# Substitutions in a nanobody against a DUF4398 protein

The target was a DUF4398 domain-containing protein from a Pseudobdellovibrionaceae bacterium.

Target sequence: MFIFIATACETIPPPLESYTLARTAIVYATKVKAARYSPGNWHKAENYFRQAERMFRNKEYEKADKLFKLARDHAEKAENIARLKIQAETGGY

Starting nanobody, numbered sequentially along the chain: QVQLVESGGGSVQAGGSLRLSCAASGKTSSIRALGWFRQAPGKEREGVAALITSDGSTYYADSVKGRFTVSLDNAKNTVYLQMNSLKPEDTALYYCAAQSFRLGGLLDPELYAYWGQGTQVTVSA

This is the structural model for those sequences.
Amino acid sequence: MFIFIATACETIPPPLESYTLARTAIVYATKVKAARYSPGNWHKAENYFRQAERMFRNKEYEKADKLFKLARDHAEKAENIARLKIQAETGGY
Amino acid sequence: QVQLVESGGGSVQAGGSLRLSCAASGKTSSIRALGWFRQAPGKEREGVAALITSDGSTYYADSVKGRFTVSLDNAKNTVYLQMNSLKPEDTALYYCAAQSFRLGGLLDPELYAYWGQGTQVTVSA
């Protein structure tokens, strides 16, 4: 109503980019069966993504952003490991 | 860490019914969607029916709408596929699958991370 800006606090925007990149990484990992070929990284991606979603719902956006980035990192590792193991199974050498 | 086991397959004459079951175990609280897929010899695996666990929404391939019903018993962590008015074209190996992320593509087998071993359904003319 009268002062809408007395506070010095900076608002952190919802981490939509980190969410989108994490979700995209999970889609690619799923398509190469990463849950089979890299179960450790796959499950870390699941756990970090679920934690990130909880932080997002609670509007703890800085925490959510970090957790989406961790989920992305593990999903990308899972994808890379899966691609290497698939290539080994198909006789790459 | 999700295991899926199908049962209830068998042989039936055209017009008959079967009910498939898929028991989920392990980290079942992480499951966001459950789907039924099938693969006939020489064909690609195709989506048949799916259910979203949070609200019970269901989705069906056009070829089975009105004949098949998917349902979930949360207490038993078991998803069912009721198949009525079966046709020879329904002959296939039927798979249960799970999404652990909210990815969409509920009838797209490429977006499912966890799979059962399958149960055979054979429909004779």

Every structure and outcome here was predicted by computation, and none was measured.

## G105D

The first variant, G105D in the nanobody's CDR3, ranked worse than the starting design, which remained the incumbent. G105 had made no lasting contact with the target, and the variant could not be placed with confidence, so the contacts offered no explanation.

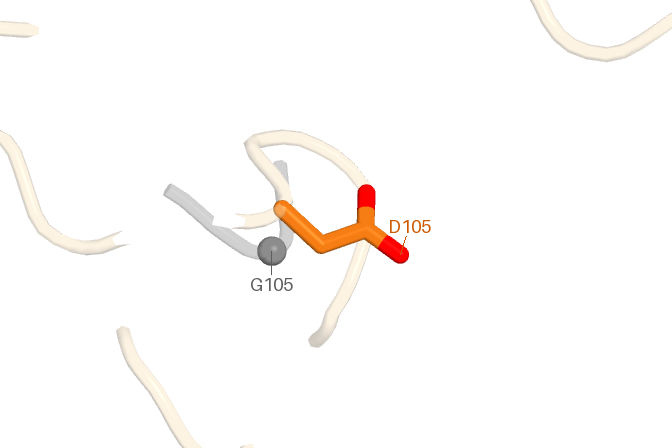
G105D, with no target residue near enough to draw; in the close-ups, old side chains are gray, new ones orange and target residues blue. Only one of the repeated predictions is pictured each time, with dashes for its possible hydrogen bonds; the discussion ignores those that don't recur across predictions.

## L103F

With L103F, also in CDR3, the nanobody was predicted to bind far more weakly. The leucine had rested against target I26 and V27 while its backbone hydrogen-bonded to target R23. The variant had no reliable binding position. Phenylalanine is hydrophobic too, but its broad, rigid ring may not have fitted that patch.

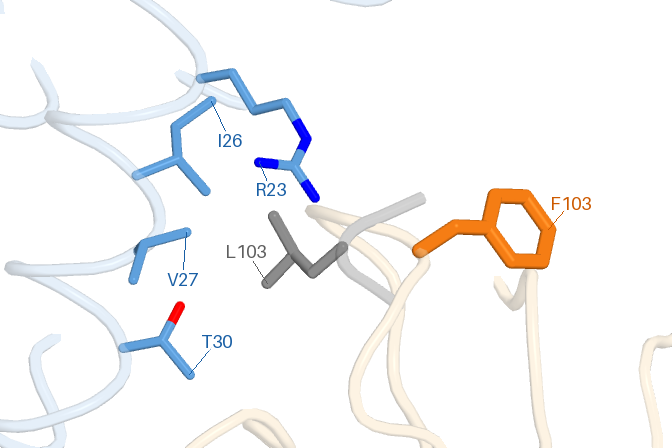
L103F, overlaid on the incumbent's pose, with target R23, I26, V27 and T30.

## F101Y/R102M/Y112D

Three CDR3 substitutions together, F101Y/R102M/Y112D, ranked far worse. Binder F101 had nestled among target I26, W42, A45, E46 and F49, whereas R102 and Y112 had only grazed target R23 and T30, respectively. How the variant would sit was uncertain. A hydroxyl in the largely hydrophobic F101 site could have been costly, though it was never tested alone.

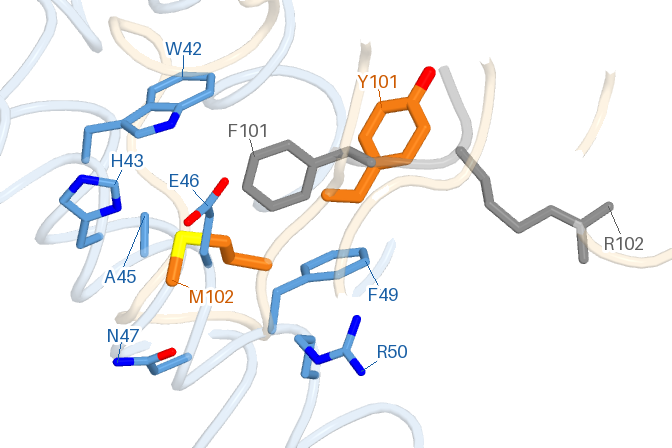
F101Y and R102M, superimposed on the incumbent's pose, with target residues including W42, A45, E46 and F49.

## S100R/R102F/L111I

The CDR3 variant S100R/R102F/L111I was predicted to bind more weakly. Binder S100 had hydrogen-bonded to target E46. Arginine formed a salt bridge there and a backbone hydrogen bond to target R50, but also brought its positive charge near that residue. F102 only brushed target F49 and E53, and I111 kept the leucine's contact with target V27.

Elsewhere, binder R32 came near the like charge of target R57, and F101 lost its contact with target A45. Repulsion may have outweighed the new bonds.

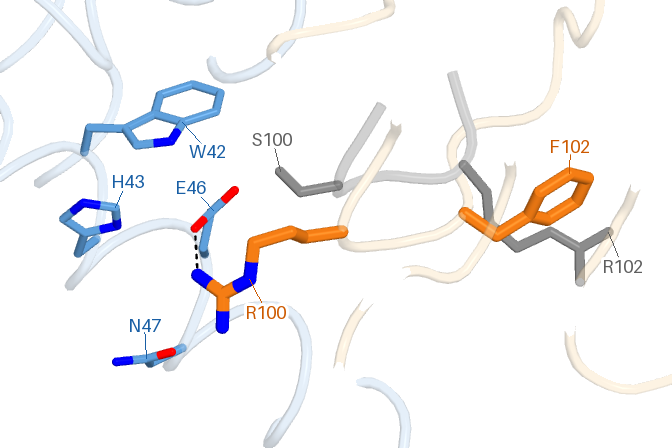
S100R and R102F, with target W42, H43, E46 and N47.

## S30I

S30I, in CDR1, ranked better and became the incumbent. The serine had lightly touched target R50, and the isoleucine lightly touched both E46 and R50. Next door, binder S29 gained a backbone hydrogen bond to R50. With so little direct contact, the branched side chain may have helped by settling the loop.

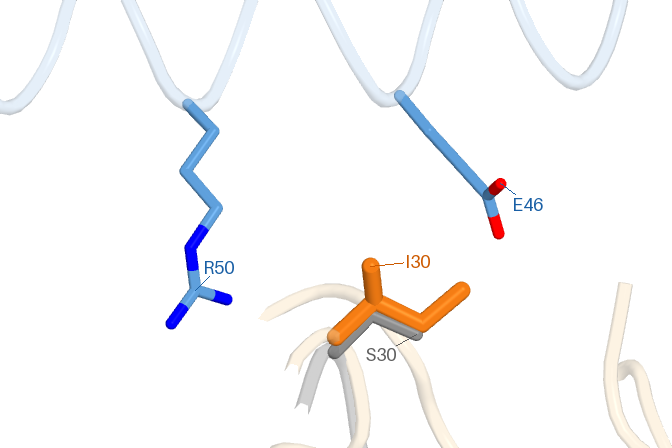
S30I beside target E46 and R50.

## L103V

Shortening the CDR3 leucine with L103V gave a variant predicted to bind far more weakly than the S30I incumbent. L103 had lain against target I26, with its backbone bonded to target R23; with valine, no dependable arrangement emerged. Since a larger and a smaller hydrophobic residue had both fared badly, leucine's particular shape seemed to matter.

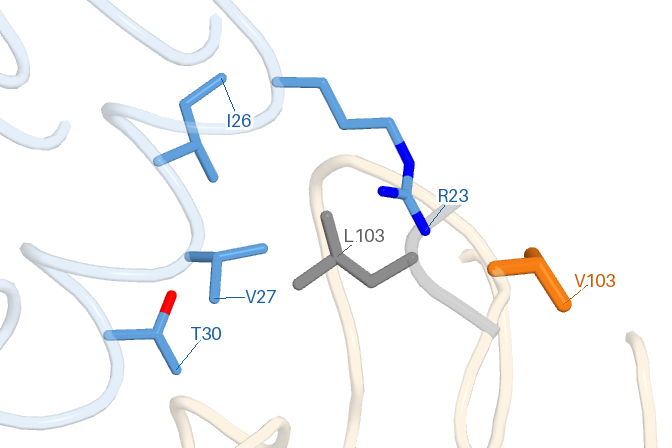
L103V, overlaid on the incumbent's pose, with target R23, I26, V27 and T30.

## S100R

On its own, S100R ranked far worse. The serine had fitted against target E46 and hydrogen-bonded to it, while the arginine variant could not be docked reliably. Both variants carrying R100 had now lost ground, suggesting that a small polar group suited this spot better than a long cation, despite the neighboring acid.

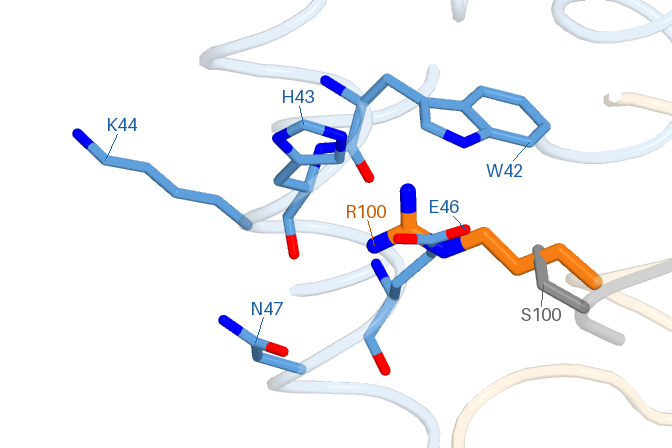
S100R, placed on the incumbent's pose, with target W42, H43, K44, E46 and N47.

## F101I/G104R/Y114N

Predicted binding was far weaker for F101I/G104R/Y114N, all in CDR3, and its position on the target was unresolved. Gone were the F101 ring and Y114, which had leaned on target A35 and hydrogen-bonded to target W42 and E46. G104 had skimmed target R23, where an arginine might be repelled. Any of the three could have contributed.

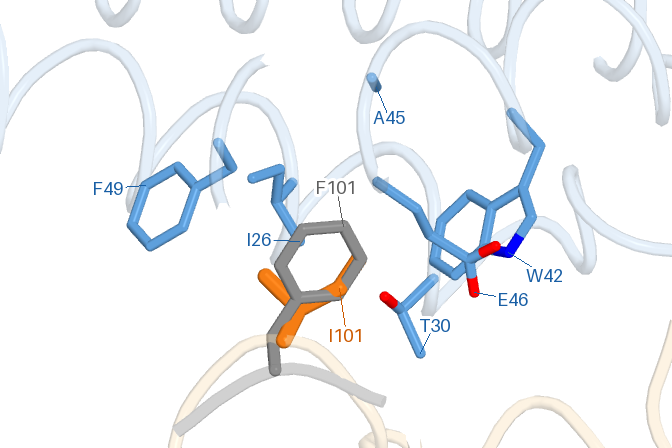
F101I, overlaid on the incumbent's pose, with target I26, T30, W42, A45, E46 and F49.

## S29P/L103E/E110D

S29P/L103E/E110D, spanning CDR1 and CDR3, ranked far worse, with no trustworthy model of the complex. Binder S29 had made the backbone bond to target R50, L103 had covered target I26, and E110 had lain along target K31 in a salt bridge. Proline restricts the backbone, glutamate puts charge on a hydrophobic patch, and aspartate has a shorter reach. Each was a plausible cost.

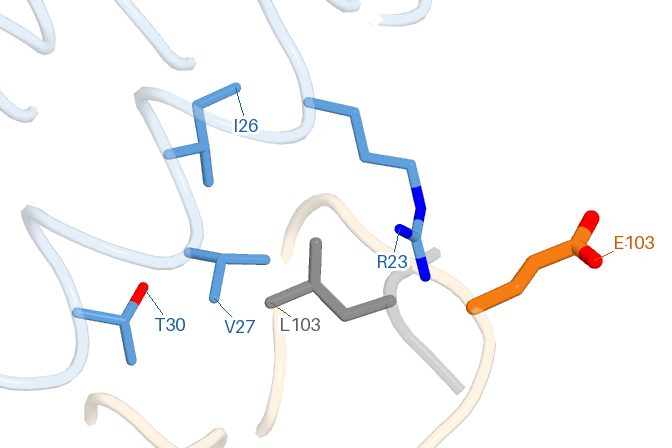
L103E, superimposed on the incumbent's pose, with target R23, I26, V27 and T30.

## L34G/R102I/G105D

The variant combining L34G in CDR1 with R102I/G105D in CDR3 was predicted to bind far more tightly, and it became the incumbent, with S30I retained. Positions 34 and 105 made no persistent target contact before or after. Where R102 had grazed target R23, I102 formed a backbone hydrogen bond to it. Binder Q99 gained a hydrogen bond to target T30, while S29 lost its bond to target R50.

Removing a positive charge near R23 may have let the loop settle closer, but no variant isolated that effect. G105D had ranked worse alone, so either its effect depended on context or the other substitutions outweighed it.

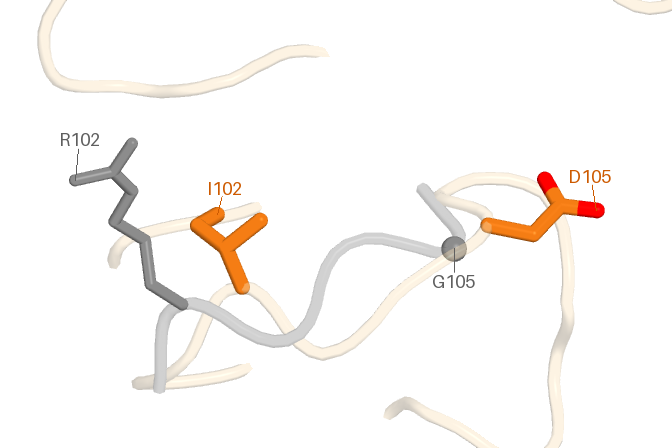
R102I and G105D, with no target residue close enough to be drawn.

## K27H/I30N/L111H

Against the new incumbent, K27H/I30N/L111H ranked far worse. In CDR1, position 27 traded a faint contact with target N47 for one with target H43, and N30 pressed against target R50 and hydrogen-bonded to it, where isoleucine had made only light contact. In CDR3, L111 had brushed target V27, T30 and K31, but histidine reached only T30. Even with an added hydrogen bond, the combination lost ground.

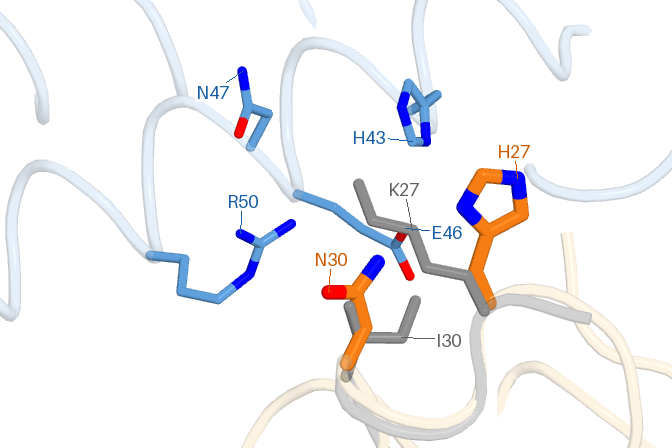
I30N and K27H, with target H43, E46, N47 and R50.

## K27H

K27H alone ranked about the same, and the incumbent stayed. The lysine's faint contact with target N47 disappeared at no evident cost. That pointed to I30N, L111H or the combination as the source of the previous variant's decline.

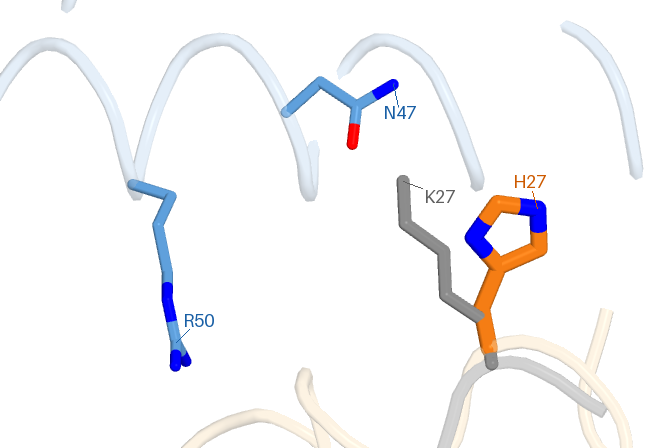
K27H near target N47 and R50.

## A113I

For A113I in CDR3, the prediction was far weaker binding. Isoleucine sat against target W42, just as alanine had, and binder L111 gained contact with target K31. However, binder R32 lost its salt bridge to target E53, Q99 its hydrogen bond to T30, and E110 its contact with K31. The extra bulk probably shifted the nanobody enough to disturb distant interactions.

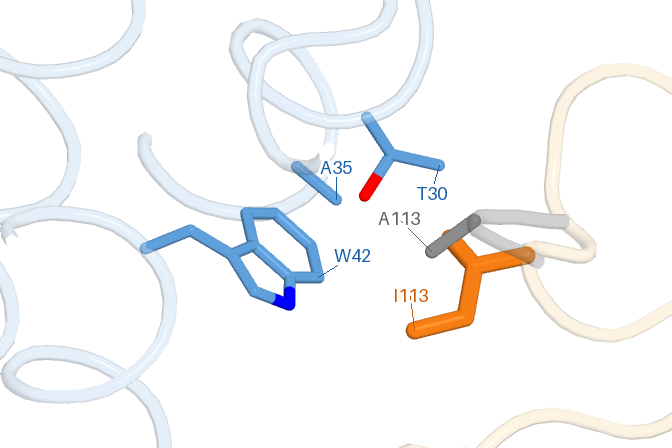
A113I, with target T30, A35 and W42.

## F101L/I102A/Y114F

The CDR3 set F101L/I102A/Y114F ranked far worse, and its placement was uncertain. It removed the F101 ring from among target I26, W42, E46 and F49, and trimmed I102, whose backbone had bonded to target R23. It also deleted the Y114 hydroxyl, the likely source of that residue's hydrogen bonds to target W42 and E46. These effects could not be separated.

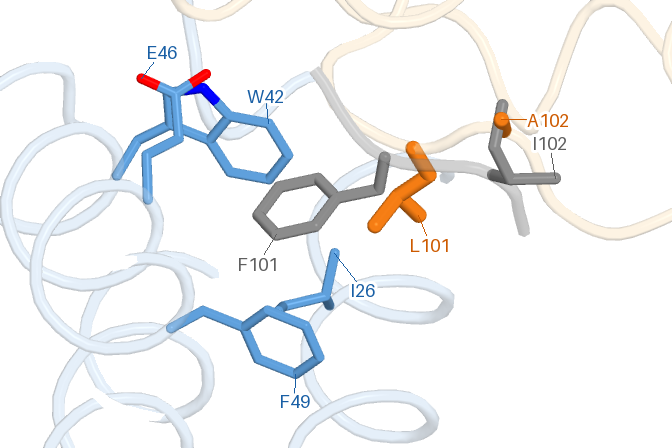
F101L and I102A, overlaid on the incumbent's pose, with target I26, W42, E46 and F49.

## K27T/F101L/E110W

K27T/F101L/E110W was predicted to bind far more weakly. Binder T27 was clear of the target, and W110 lay against target K31 as glutamate had, though without a complementary charge. L101 still reached target I26 and F49, but no longer W42 or E46. Leucine apparently could not span the site as phenylalanine did, although the other substitutions may have shared in the loss.

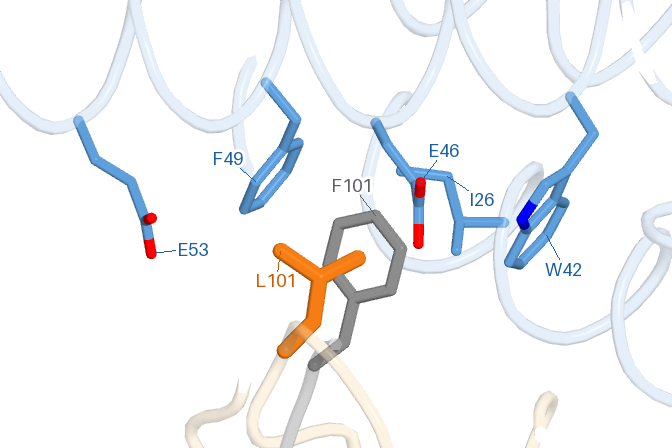
F101L, with target I26, W42, E46, F49 and E53.

## L111K

Placing a positive charge in CDR3 with L111K made the design rank worse. Of the leucine's light contacts with target V27, T30 and K31, lysine kept only T30. Histidine had shown the same pattern, suggesting that this edge preferred a hydrophobic residue. Repulsion from K31 may have added to the cost of lysine.

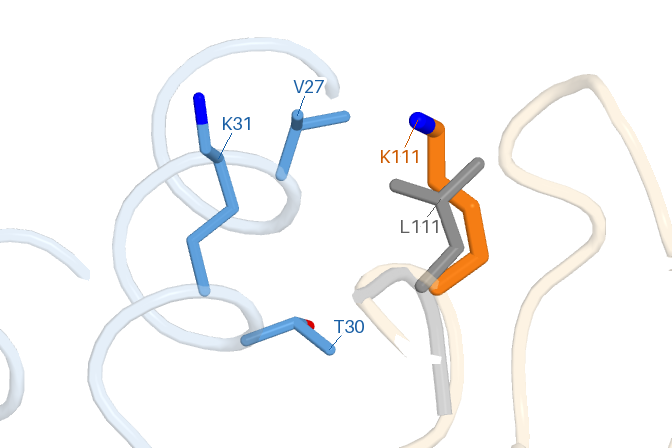
L111K beside target V27, T30 and K31.

## S100T/L111V/Y114L

Far weaker binding was predicted for S100T/L111V/Y114L in CDR3, with no clear docking position. Binder S100 and Y114 had both hydrogen-bonded to target E46, and Y114 also to W42. Threonine kept a hydroxyl but added bulk, leucine could form no side-chain hydrogen bonds, and valine shortened the lightly engaged residue 111. Disruption around E46 was a reasonable, unproven explanation.

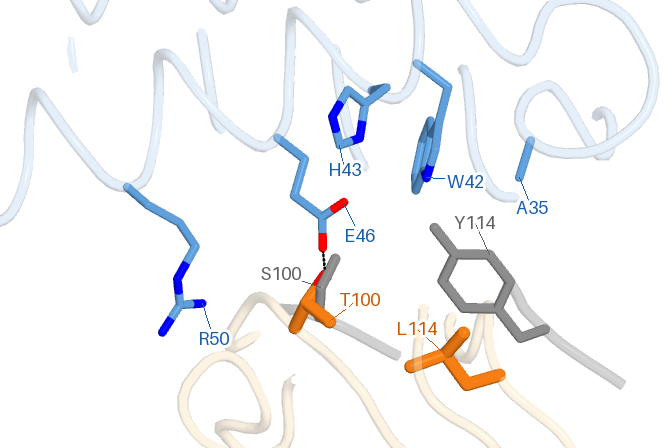
S100T and Y114L, placed on the incumbent's pose, with target A35, W42, H43, E46 and R50.

## The final design and the target's preferences

The best design carried S30I/L34G/R102I/G105D. It ranked far better than the start, and its interface was predicted with confidence.

Final sequence: QVQLVESGGGSVQAGGSLRLSCAASGKTSIIRAGGWFRQAPGKEREGVAALITSDGSTYYADSVKGRFTVSLDNAKNTVYLQMNSLKPEDTALYYCAAQSFILGDLLDPELYAYWGQGTQVTVSA

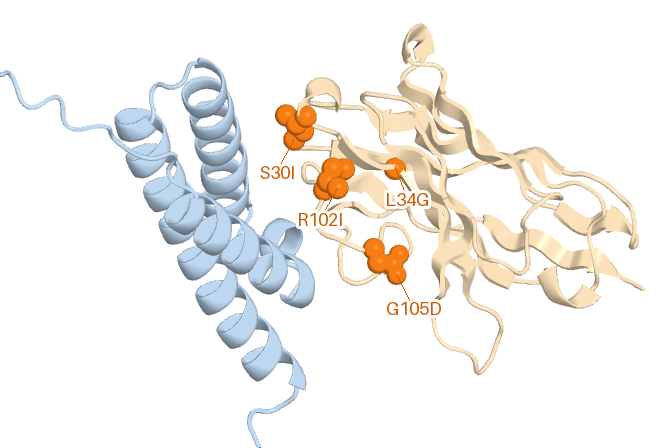
The whole final complex, with the target pale blue, the binder pale orange and the side chains that differ from the start as orange spheres.

On this helical surface, the predictions favored an interface carried mainly by CDR3. They favored binder F101 among target I26, W42, E46 and F49, leucine at 103 against I26 and V27, and a small alanine at 113 against W42. Binder S100 and Y114 supplied hydrogen bonds to target E46, with Y114 also engaging W42. The evidence for F101 and Y114 came from their contacts and from combined substitutions only.

Around that core, the backbones of binder I102 and L103 bonded to target R23, Q99 bonded to T30, R32 paired with E53, and E110 and Q1 lay against K31 and H43, respectively. Isoleucine at 30 and leucine at 111 were preferred despite their light contacts, while position 27 tolerated histidine. L34G/R102I/G105D earned support only as a set.

The predictions argued against bulk at 113, arginine at 100, lysine at 111, and changing the size of L103. On this target, they favored preserving the close fit of the core over adding a hydrogen bond or salt bridge at its expense.